Substitutions in a minibinder against an AsnC family transcriptional regulator

The target is a transcriptional regulator of the AsnC family.

Target sequence: MAKVEYNLDQIDLQILRIMQDNARTNNADIARELGMAPSAILERVKKLEQKNIILQYNAKINPAAVDQKLLSFIFIKANDIIGEQGVGILLAEIPEVQEVHDIAGDDGYLIKVRTNDSSGLVDLMRNTFSKIDGIISTRTTIVLQTVKEEQKVVIPE

Starting binder: GRSKKEIVEEALEIALQLGGLDQPVPPSPNASPERKAEAERIAKESEARNAAEIEELKRLLAQ

Structure prediction before any mutation:
């Protein structure tokens, strides 16, 4: 398979670091920090977006503030048939499911789920996951404490 | 925010309401012999894991 090359230079990497730390940093502030014209920063940011290097801009919301107090990871064993809509696509449509990963091992997914409380999780299990054909079993792990939860990626020097 | 003991208590309540945190799906009556054998293995593994996890949750509450 051909290798995808993004051709990022040091200025692009610096823009990405600044924006990953605070995406509300405007082009003028980035330009001042990097010693460049704001129009040059604008052009580079547009290219990073057009190349799908910057995928989206989102606020990171404290889940406790919106009563999403229970975090769980669920290991889902499934019978997926290659080339058909799989269990993973159906899981990804569920609003409480934040992440769906097809993981190495015995035909499994690892999903990240946030709910209000235990009743929310039990309801999802009984009324939503139970209706997905192809699920063979689920194994739920309740998160006792989140020490770190970051979407930042390491941007090399 | 909630303490670890509160969350462990909630995890135990979930496990008891669901009959365990491992939830096997029974095969249909017309499932293949291979699917039925797999379901039997999964059910046995789930019973053991559920029992162990409930005991671990109780142990964490006792700390």
């Amino acid at each position: 398979m051909a290798k995808v090359e993004y051709n990022l230079d040091q200025i692009d990497l610096q823009i990405l670091r600044i924006m990953q730390d605070n995406a509300r940093t405007n082009n003028a502030d980035i330009a001042r920090e990097l010693g460049m014209a704001p129009s040059a920063i604008l052009e580079r940011v547009k290219k990073l977006e057009q190349k799908n290097i910057i995928l989206q801009y989102n606020a990171k919301i404290n889940p406790a503030a919106v009563d999403q107090k229970l975090l769980s990871f669920i290991f889902i064993k499934a019978n997926d048939i290659i080339g058909e809509q799989g269990v993973g696509i159906l899981l990804a449509e569920i609003p409480e499911v934040q992440e769906v990963h097809d993981i190495a091992g015995d035909d499994g997914y690892l999903i990240k789920v946030r709910t209000n409380d235990s009743s929310g999780l039990v309801d999802l299990m009984r009324n939503t996951f139970s209706k997905i054909d192809g699920i063979i079993s689920t194994r739920t792990t309740i998160v006792l404490q989140t020490v770190k939860e970051e979407q930042k990626v390491v941007i090399p020097e | 925010g909630r303490s670890k003991k509160e969350i462990v208590e909630e995890a135990l309540e979930i496990a008891l309401q669901l009959g365990g945190l491992d939830q096997p799906v029974p095969p249909s009556p017309n499932a293949s012999p291979e699917r039925k054998a797999e379901a039997e293995r999964i059910a046995k593994e789930s019973e053991a894991r559920n029992a162990a996890e409930i005991e671990e949750l109780k142990r964490l509450l006792a700390q």

All structures and binding outcomes here come from computational prediction, and none has been measured experimentally.

The first variant puts tyrosine in place of Lys4, aspartate in place of Ile7, isoleucine in place of Glu10 and leucine in place of Glu38. Lys4 and Ile7, in the binder's first helix, rest on the target's Leu144. Glu10 hydrogen-bonds to target Ser118, and Glu38 grazes target Lys77 and Ile136. The result is a predicted loss against the starting baseline. Ile10 touches target Leu70 and Ser118 but cannot supply those hydrogen bonds, and Asp7 sets a charge against a leucine. Either could contribute.

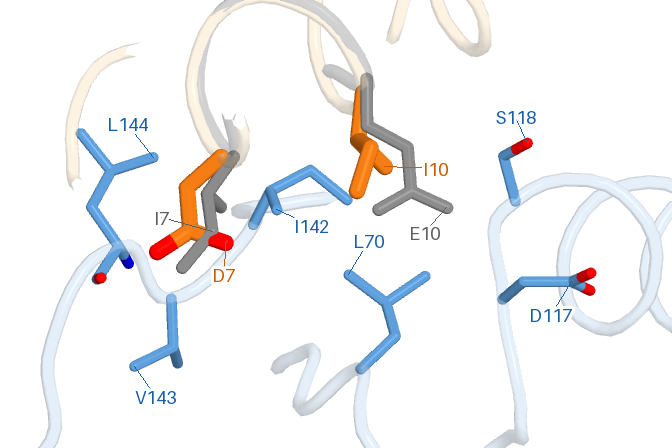
Isoleucine for Glu10 and aspartate for Ile7 near target Ser118 and Leu144, with old side chains gray, new ones orange and target residues blue. Here and below, any dashes link polar atoms that lie close in one sampled model; the text counts only contacts that most of the models share.

Next come alanine in place of Glu10, leucine in place of Gln17 and glutamate in place of Asp22. Glu10 bonds to the target's Ser118, Gln17 lies on its Val122, and Asp22, in the binder's strand, meets its Arg139. Predicted binding falls. Leu17 and Glu22 keep the old contacts, while Ala10 hardly reaches Ser118, making the missing hydrogen bonds a likely cause.

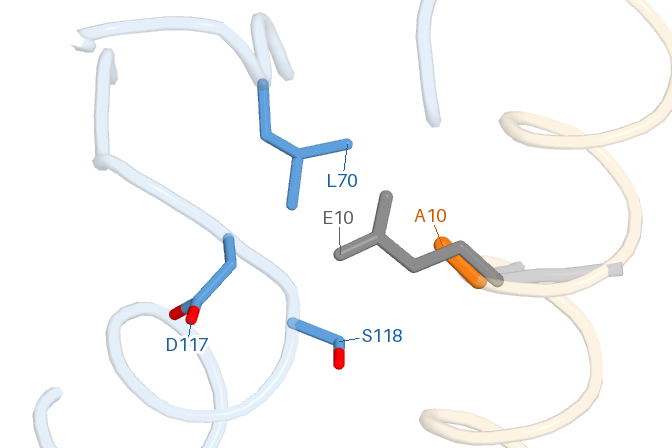
Alanine for Glu10, with target Leu70, Asp117 and Ser118.

Serine in place of Asp22, alone, changes the side chain lying against the target's Arg139. This brings a predicted gain and becomes the baseline. Ser22 only brushes target Thr138 and Arg139, and the binder's Ile14 now reaches target Ile142. The binder may settle differently, since removing an acid beside an arginine would not obviously help.

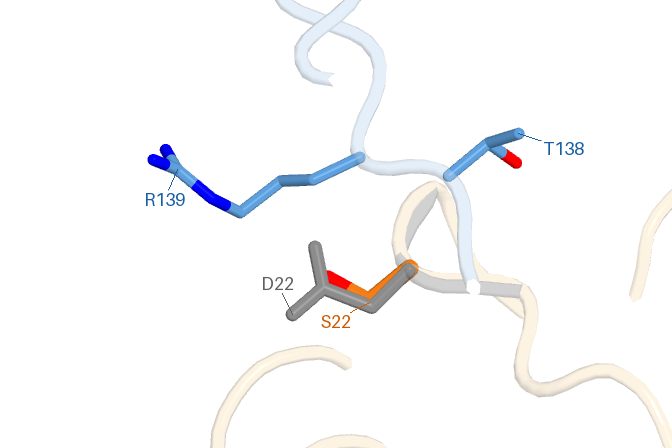
Serine for Asp22, with target Thr138 and Arg139.

The next variant has tyrosine in place of Arg2, phenylalanine in place of Glu10, arginine in place of Ile14 and tyrosine in place of Gln23. Arg2 and Glu10 bond to the target's Lys69 and Ser118, Ile14 sits on its Ser118, Leu121 and Ile142, and Gln23 pairs backbones with its Thr138. A large predicted loss follows. Tyr2 finds hydrogen bonds and Tyr23 keeps the pairing, but Phe10 loses Ser118, and Arg14 trades nonpolar packing for bonds to the target backbone. That patch probably suits a charged chain poorly.

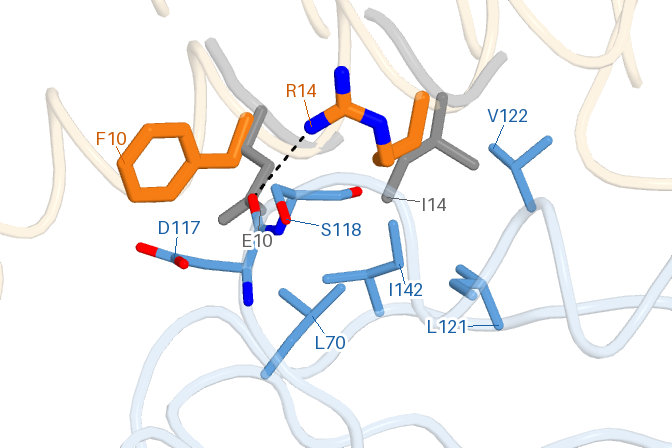
Arginine for Ile14 and phenylalanine for Glu10, with target Asp117, Ser118, Leu121 and Ile142.

Histidine in place of Arg35 alters a second-helix residue that leans on the target's Ile136. It registers as a predicted loss. His35 leaves Ile136 and hydrogen-bonds to target Asn79, while the binder's Ile42 picks up target Lys77. The ring may fit less comfortably than a flexible chain, though the contacts do not settle this.

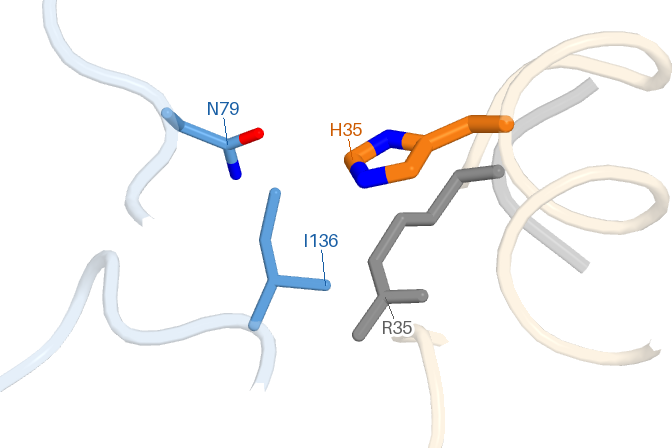
Histidine for Arg35, with target Asn79 and Ile136.

Leucine in place of Ile7, asparagine in place of Glu10 and leucine in place of Gln17 change residues touching the target's Leu144, Ser118 and Val122, respectively. Together they give a predicted loss. Both leucines keep those contacts, but Asn10 scarcely touches Ser118, and the binder's Arg2 loses its bond to target Lys69. Asparagine, though polar, is probably too short.

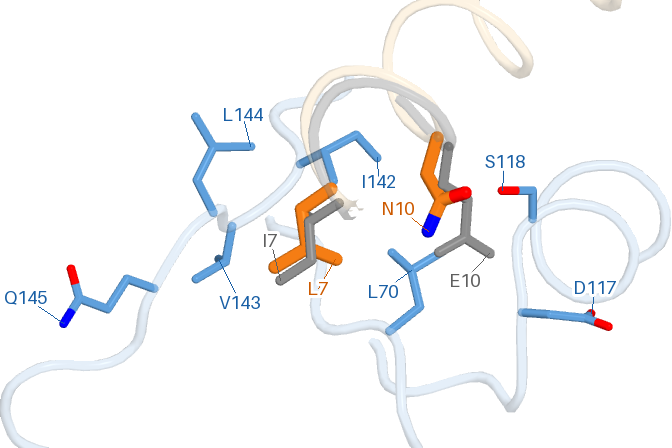
Leucine for Ile7 and asparagine for Glu10, with target Ser118 and Leu144.

Another variant takes isoleucine in place of Ala11, arginine in place of Leu18, threonine in place of Ser22 and tyrosine in place of Arg35. On the target, Ala11 touches Ile142, Leu18 covers Val122 and Met125, Ser22 skims Thr138 and Arg139, and Arg35 meets Ile136. The predicted loss is large. No reliable binding arrangement emerges, so there are no contacts to read. Crowding at position 11 and a charge on the nonpolar patch are both plausible causes.

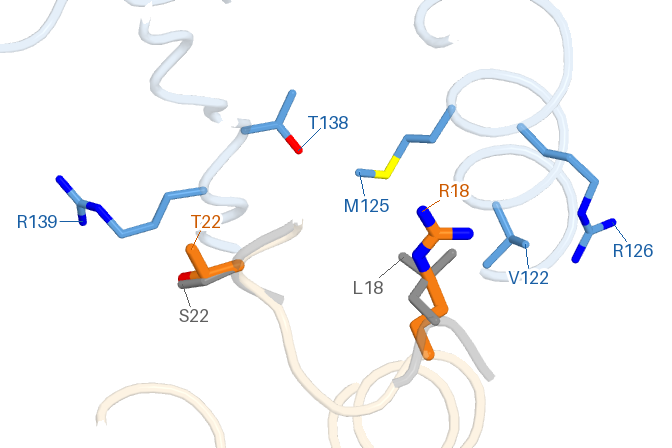
Arginine for Leu18 and threonine for Ser22, with target Val122, Met125, Thr138 and Arg139.

Glutamine in place of Glu10 is combined with valine in place of Ile14 and glutamine in place of Glu38. Glu10 contacts the target's Asp117 and Ser118, Ile14 its Ser118, Leu121 and Ile142, and Glu38, faintly, its Ile136. A predicted gain makes this the baseline. Gln10 keeps the bond to the Ser118 backbone without a negative charge beside Asp117. Val14 adds target Val122, Gln38 settles on Ile136, and the binder's Glu13 reaches Ser118, although Arg2 loses its hydrogen bond. Charge relief and closer fit may both help, but no substitution is isolated.

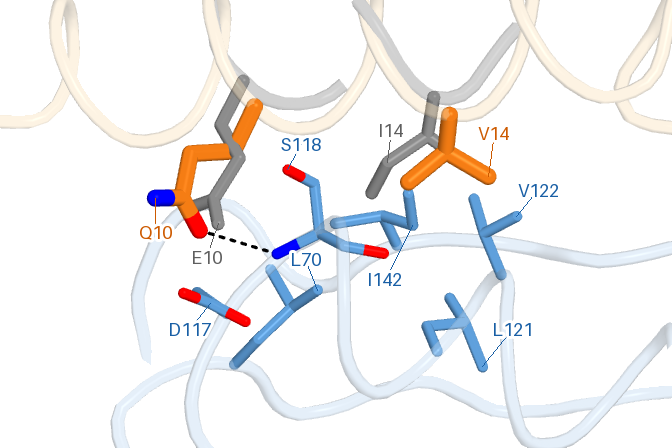
Valine for Ile14 and glutamine for Glu10, with target Asp117, Ser118, Leu121, Val122 and Ile142.

Tryptophan in place of Arg2, lysine in place of Ile7 and leucine in place of Val14 come next. Arg2 lies near the like-charged target Lys69, Ile7 on target Leu144, and Val14 among target Ser118, Leu121, Val122 and Ile142. The prediction is a loss. Trp2 broadens its contacts and Lys7 keeps Leu144, but Leu14 shifts from Ser118 and Val122 toward target Thr140, which the binder's Leu21 stops packing against. Leucine's shape may crowd this site.

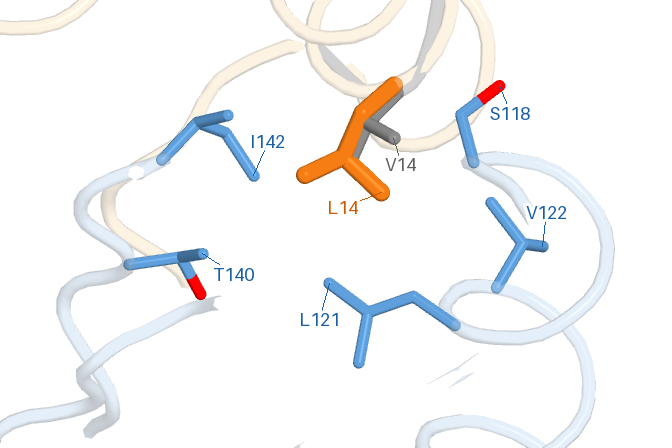
Leucine for Val14, with target Ser118, Leu121, Val122, Thr140 and Ile142.

This variant has isoleucine in place of Ala11, glutamine in place of Glu13, and lysine in place of both Arg35 and Arg49. The old residues touch the target's Ile142, Ser118, Ile136 and Arg139, in that order. Predicted binding drops sharply. Ile11 still meets Ile142, but the other three contacts loosen or vanish, and the binder's Lys4 and Val8 leave target Leu144. The extra bulk at position 11 may lever the helix away.

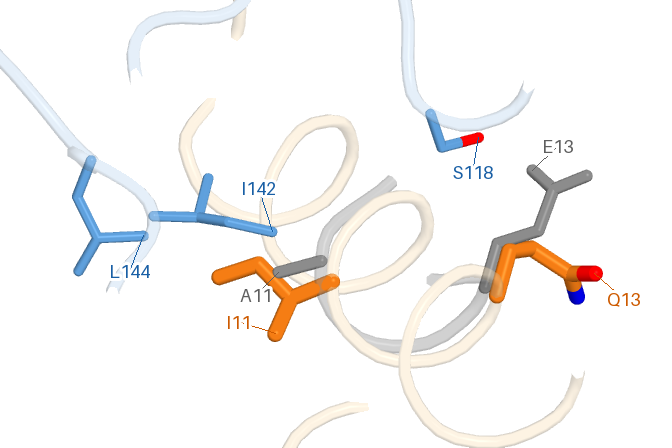
Isoleucine for Ala11 and glutamine for Glu13, with target Ser118, Ile142 and Leu144.

Valine in place of Ala11, arginine in place of Gln23 and glutamate in place of Arg35 affect contacts with the target's Ile142, Thr138 backbone and Ile136. They produce a large predicted loss. Arg23 keeps the backbone pairing and Glu35 has no stable partner. Val11 stays on Ile142, yet the binder's Lys4 and Val8 again leave target Leu144, which suggests little room beyond alanine's methyl group.

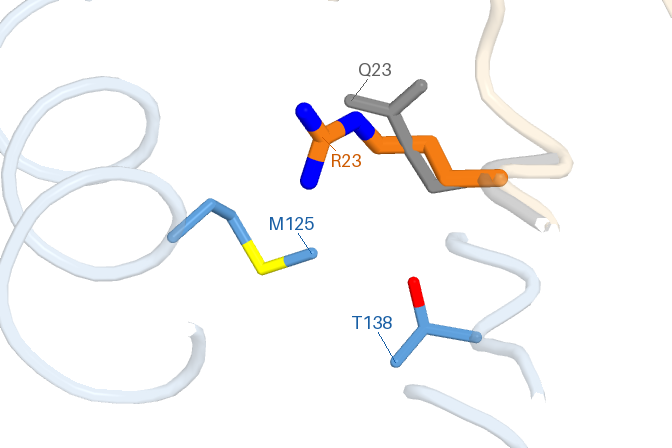
Arginine for Gln23, with target Met125 and Thr138.

Arginine in place of Lys4 swaps the basic residue resting on the target's Leu144. Predicted binding is essentially unchanged, and the baseline stays. Arg4 only grazes Leu144 and target Gln145, so this side chain's packing seems to matter little.

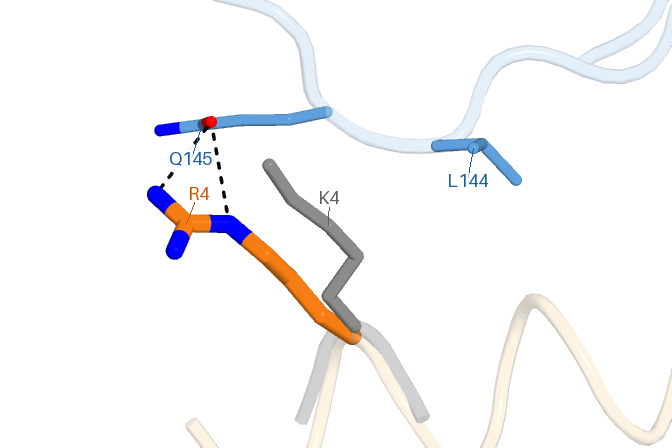
Arginine for Lys4, with target Leu144 and Gln145.

Aspartate in place of Glu53 shortens a second-helix residue with no lasting target contact. There is no clear predicted gain or loss, and it is not kept. Asp53 also stays off the target, and the binder's Gln38 slips from target Ile136 at no evident cost.

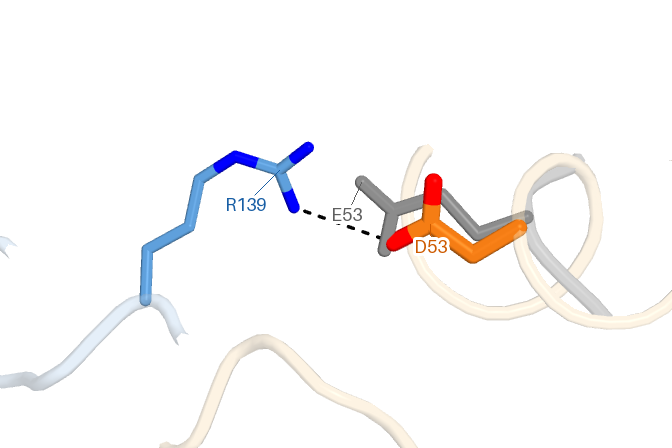
Aspartate for Glu53, with target Arg139.

The next set is lysine in place of Arg2, leucine in place of Gln17, glycine in place of Leu21 and lysine in place of Arg59. Arg2 touches the target's Lys69 and Gln17 its Val122. Leu21 both packs and pairs backbones with target Thr140, while Arg59 has no steady partner. The outcome is a large predicted loss. Lys2 drifts off the target, Leu17 keeps its contacts, and Gly21 retains only the backbone bond. Glycine may loosen the entry to the strand, though Leu17 has appeared only in predicted losses too.

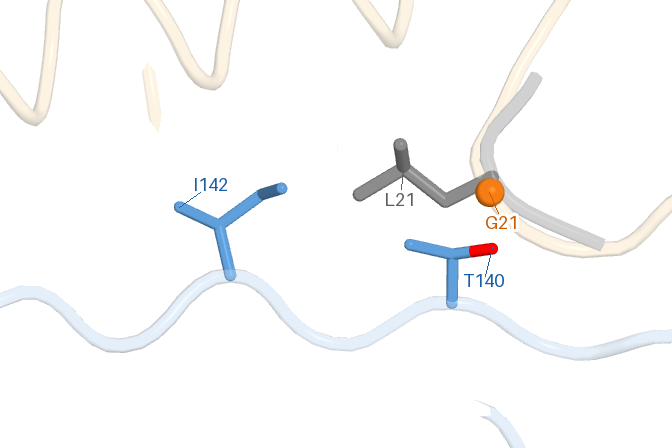
Glycine for Leu21, with target Thr140 and Ile142.

Valine in place of Ile7 trims a side chain lying on the target's Leu144. The prediction holds level, so Ile7 remains. Val7 makes the same contact, suggesting the extra carbon is dispensable.

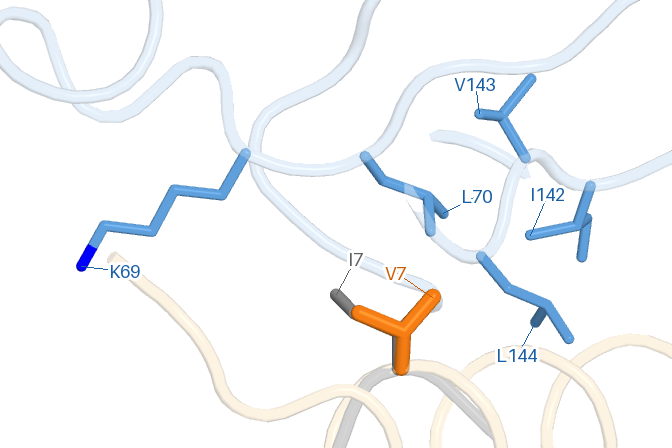
Valine for Ile7, with target Ile142, Val143 and Leu144.

Valine in place of Arg2 removes a positive charge from beside the target's Lys69. The variant is predicted to match the baseline and is set aside. Val2 still touches Lys69, so relieving that repulsion seems insufficient for a gain.

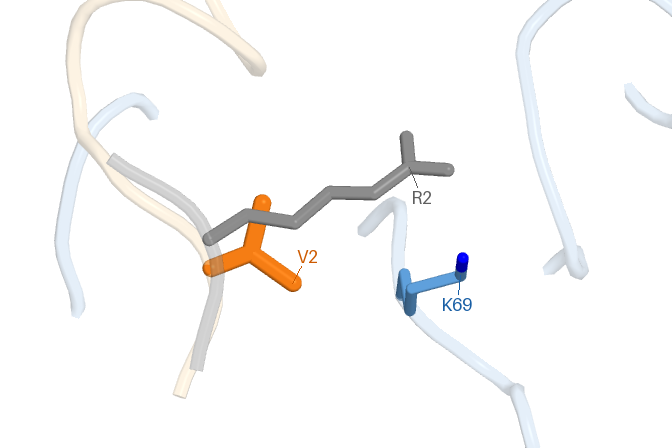
Valine for Arg2, with target Lys69.

Methionine in place of Arg2 comes with aspartate in place of Glu53, alanine in place of Glu55 and methionine in place of Leu60. Arg2 touches the target's Lys69, Leu60 skims its Leu144, and neither glutamate has a steady contact. The combination yields a predicted gain and becomes the baseline. Met2 spans Lys69 and target Leu70, the other three add no contacts, and the binder's Val14 loses target Ile142. Methionine's flexible, uncharged reach may help at position 2, but it is not tested alone.

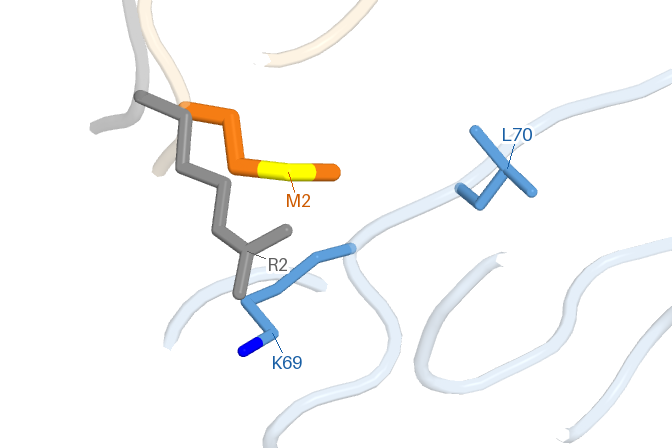
Methionine for Arg2, with target Lys69 and Leu70.

Asparagine in place of both Gln17 and Gln23 accompanies glutamine in place of Arg35. Gln17 touches the target's Val122 and bonds through its own backbone to target Arg126, Gln23 pairs with target Thr138, and Arg35 meets target Ile136. The predicted effect is neutral, leaving the baseline as it is. Both asparagines preserve the contacts, as expected for backbone bonds. Gln35 and the binder's Gln38 leave Ile136, so that packing appears optional, unless a new bond from the binder's Glu13 to target Ser118 compensates.

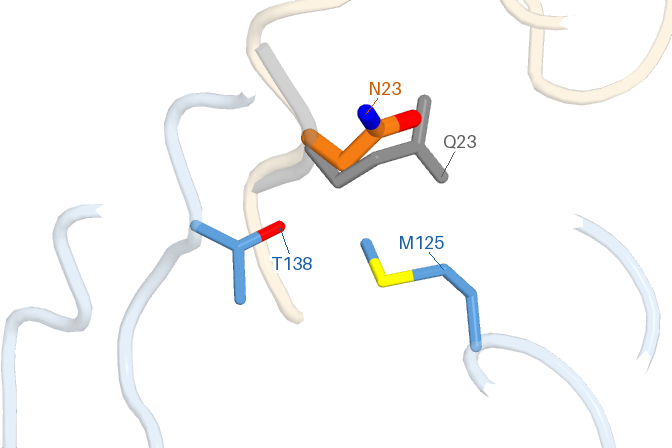
Asparagine for Gln23, with target Met125 and Thr138.

A further variant has asparagine in place of Leu18, arginine in place of Val25 and glutamate in place of Arg35. Leu18 covers the target's Val122 and Met125, Val25 lies on its Ile135 and Ile136, and Arg35 also meets Ile136. This is a predicted loss. Arg25 keeps the old contacts and adds bonds to the backbone of target Phe129 and Ile132, but Glu35 holds nothing steadily and Asn18 barely reaches its patch. Lost nonpolar cover at position 18 probably outweighs the new bonds.

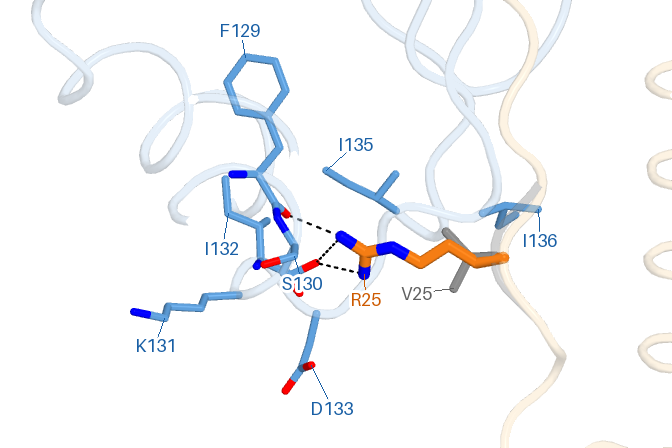
Arginine for Val25, with target Phe129, Ile132, Ile135 and Ile136.

The best design overall carries Met2, Gln10, Val14, Ser22, Gln38, Asp53, Ala55 and Met60. It shows a large predicted gain over the start, with a confidently modelled interface.

Final binder: GMSKKEIVEQALEVALQLGGLSQPVPPSPNASPERKAQAERIAKESEARNAADIAELKRMLAQ

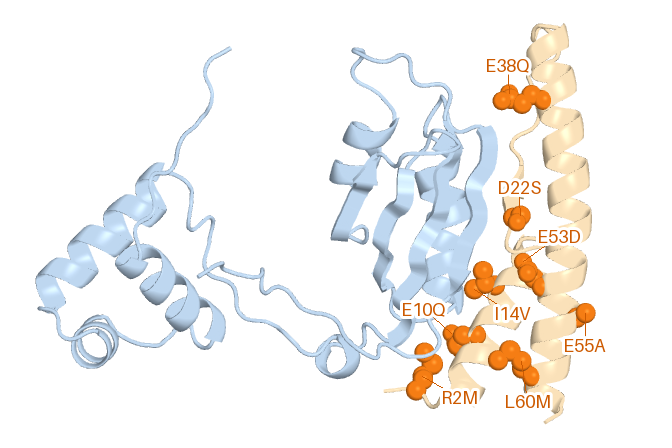
The final complex, with the target pale blue, the binder pale orange and side chains that differ from the start as orange spheres.

For this target, the predictions favor a helix laid across its Ser118, Leu121, Val122, Met125, Ile142 and Leu144, followed by backbone pairing from binder positions 21, 23 and 25 to its Thr140, Thr138 and Ile136. In the binder helix, they favor nonpolar residues at 7 and 8, a long polar side chain such as glutamine at 10, alanine at 11, a compact branched residue such as valine at 14, and leucine at 18. Beyond it, they favor leucine at 21, serine at 22 and valine at 25, with methionine a reasonable choice at 2.

They weigh against extra bulk at 11, short or nonpolar residues at 10, charged or polar residues at 14 and 18, leucine at 14 or 17, glycine at 21 and histidine at 35. Apart from histidine at 35, these cautions come from combined substitutions and remain inferences.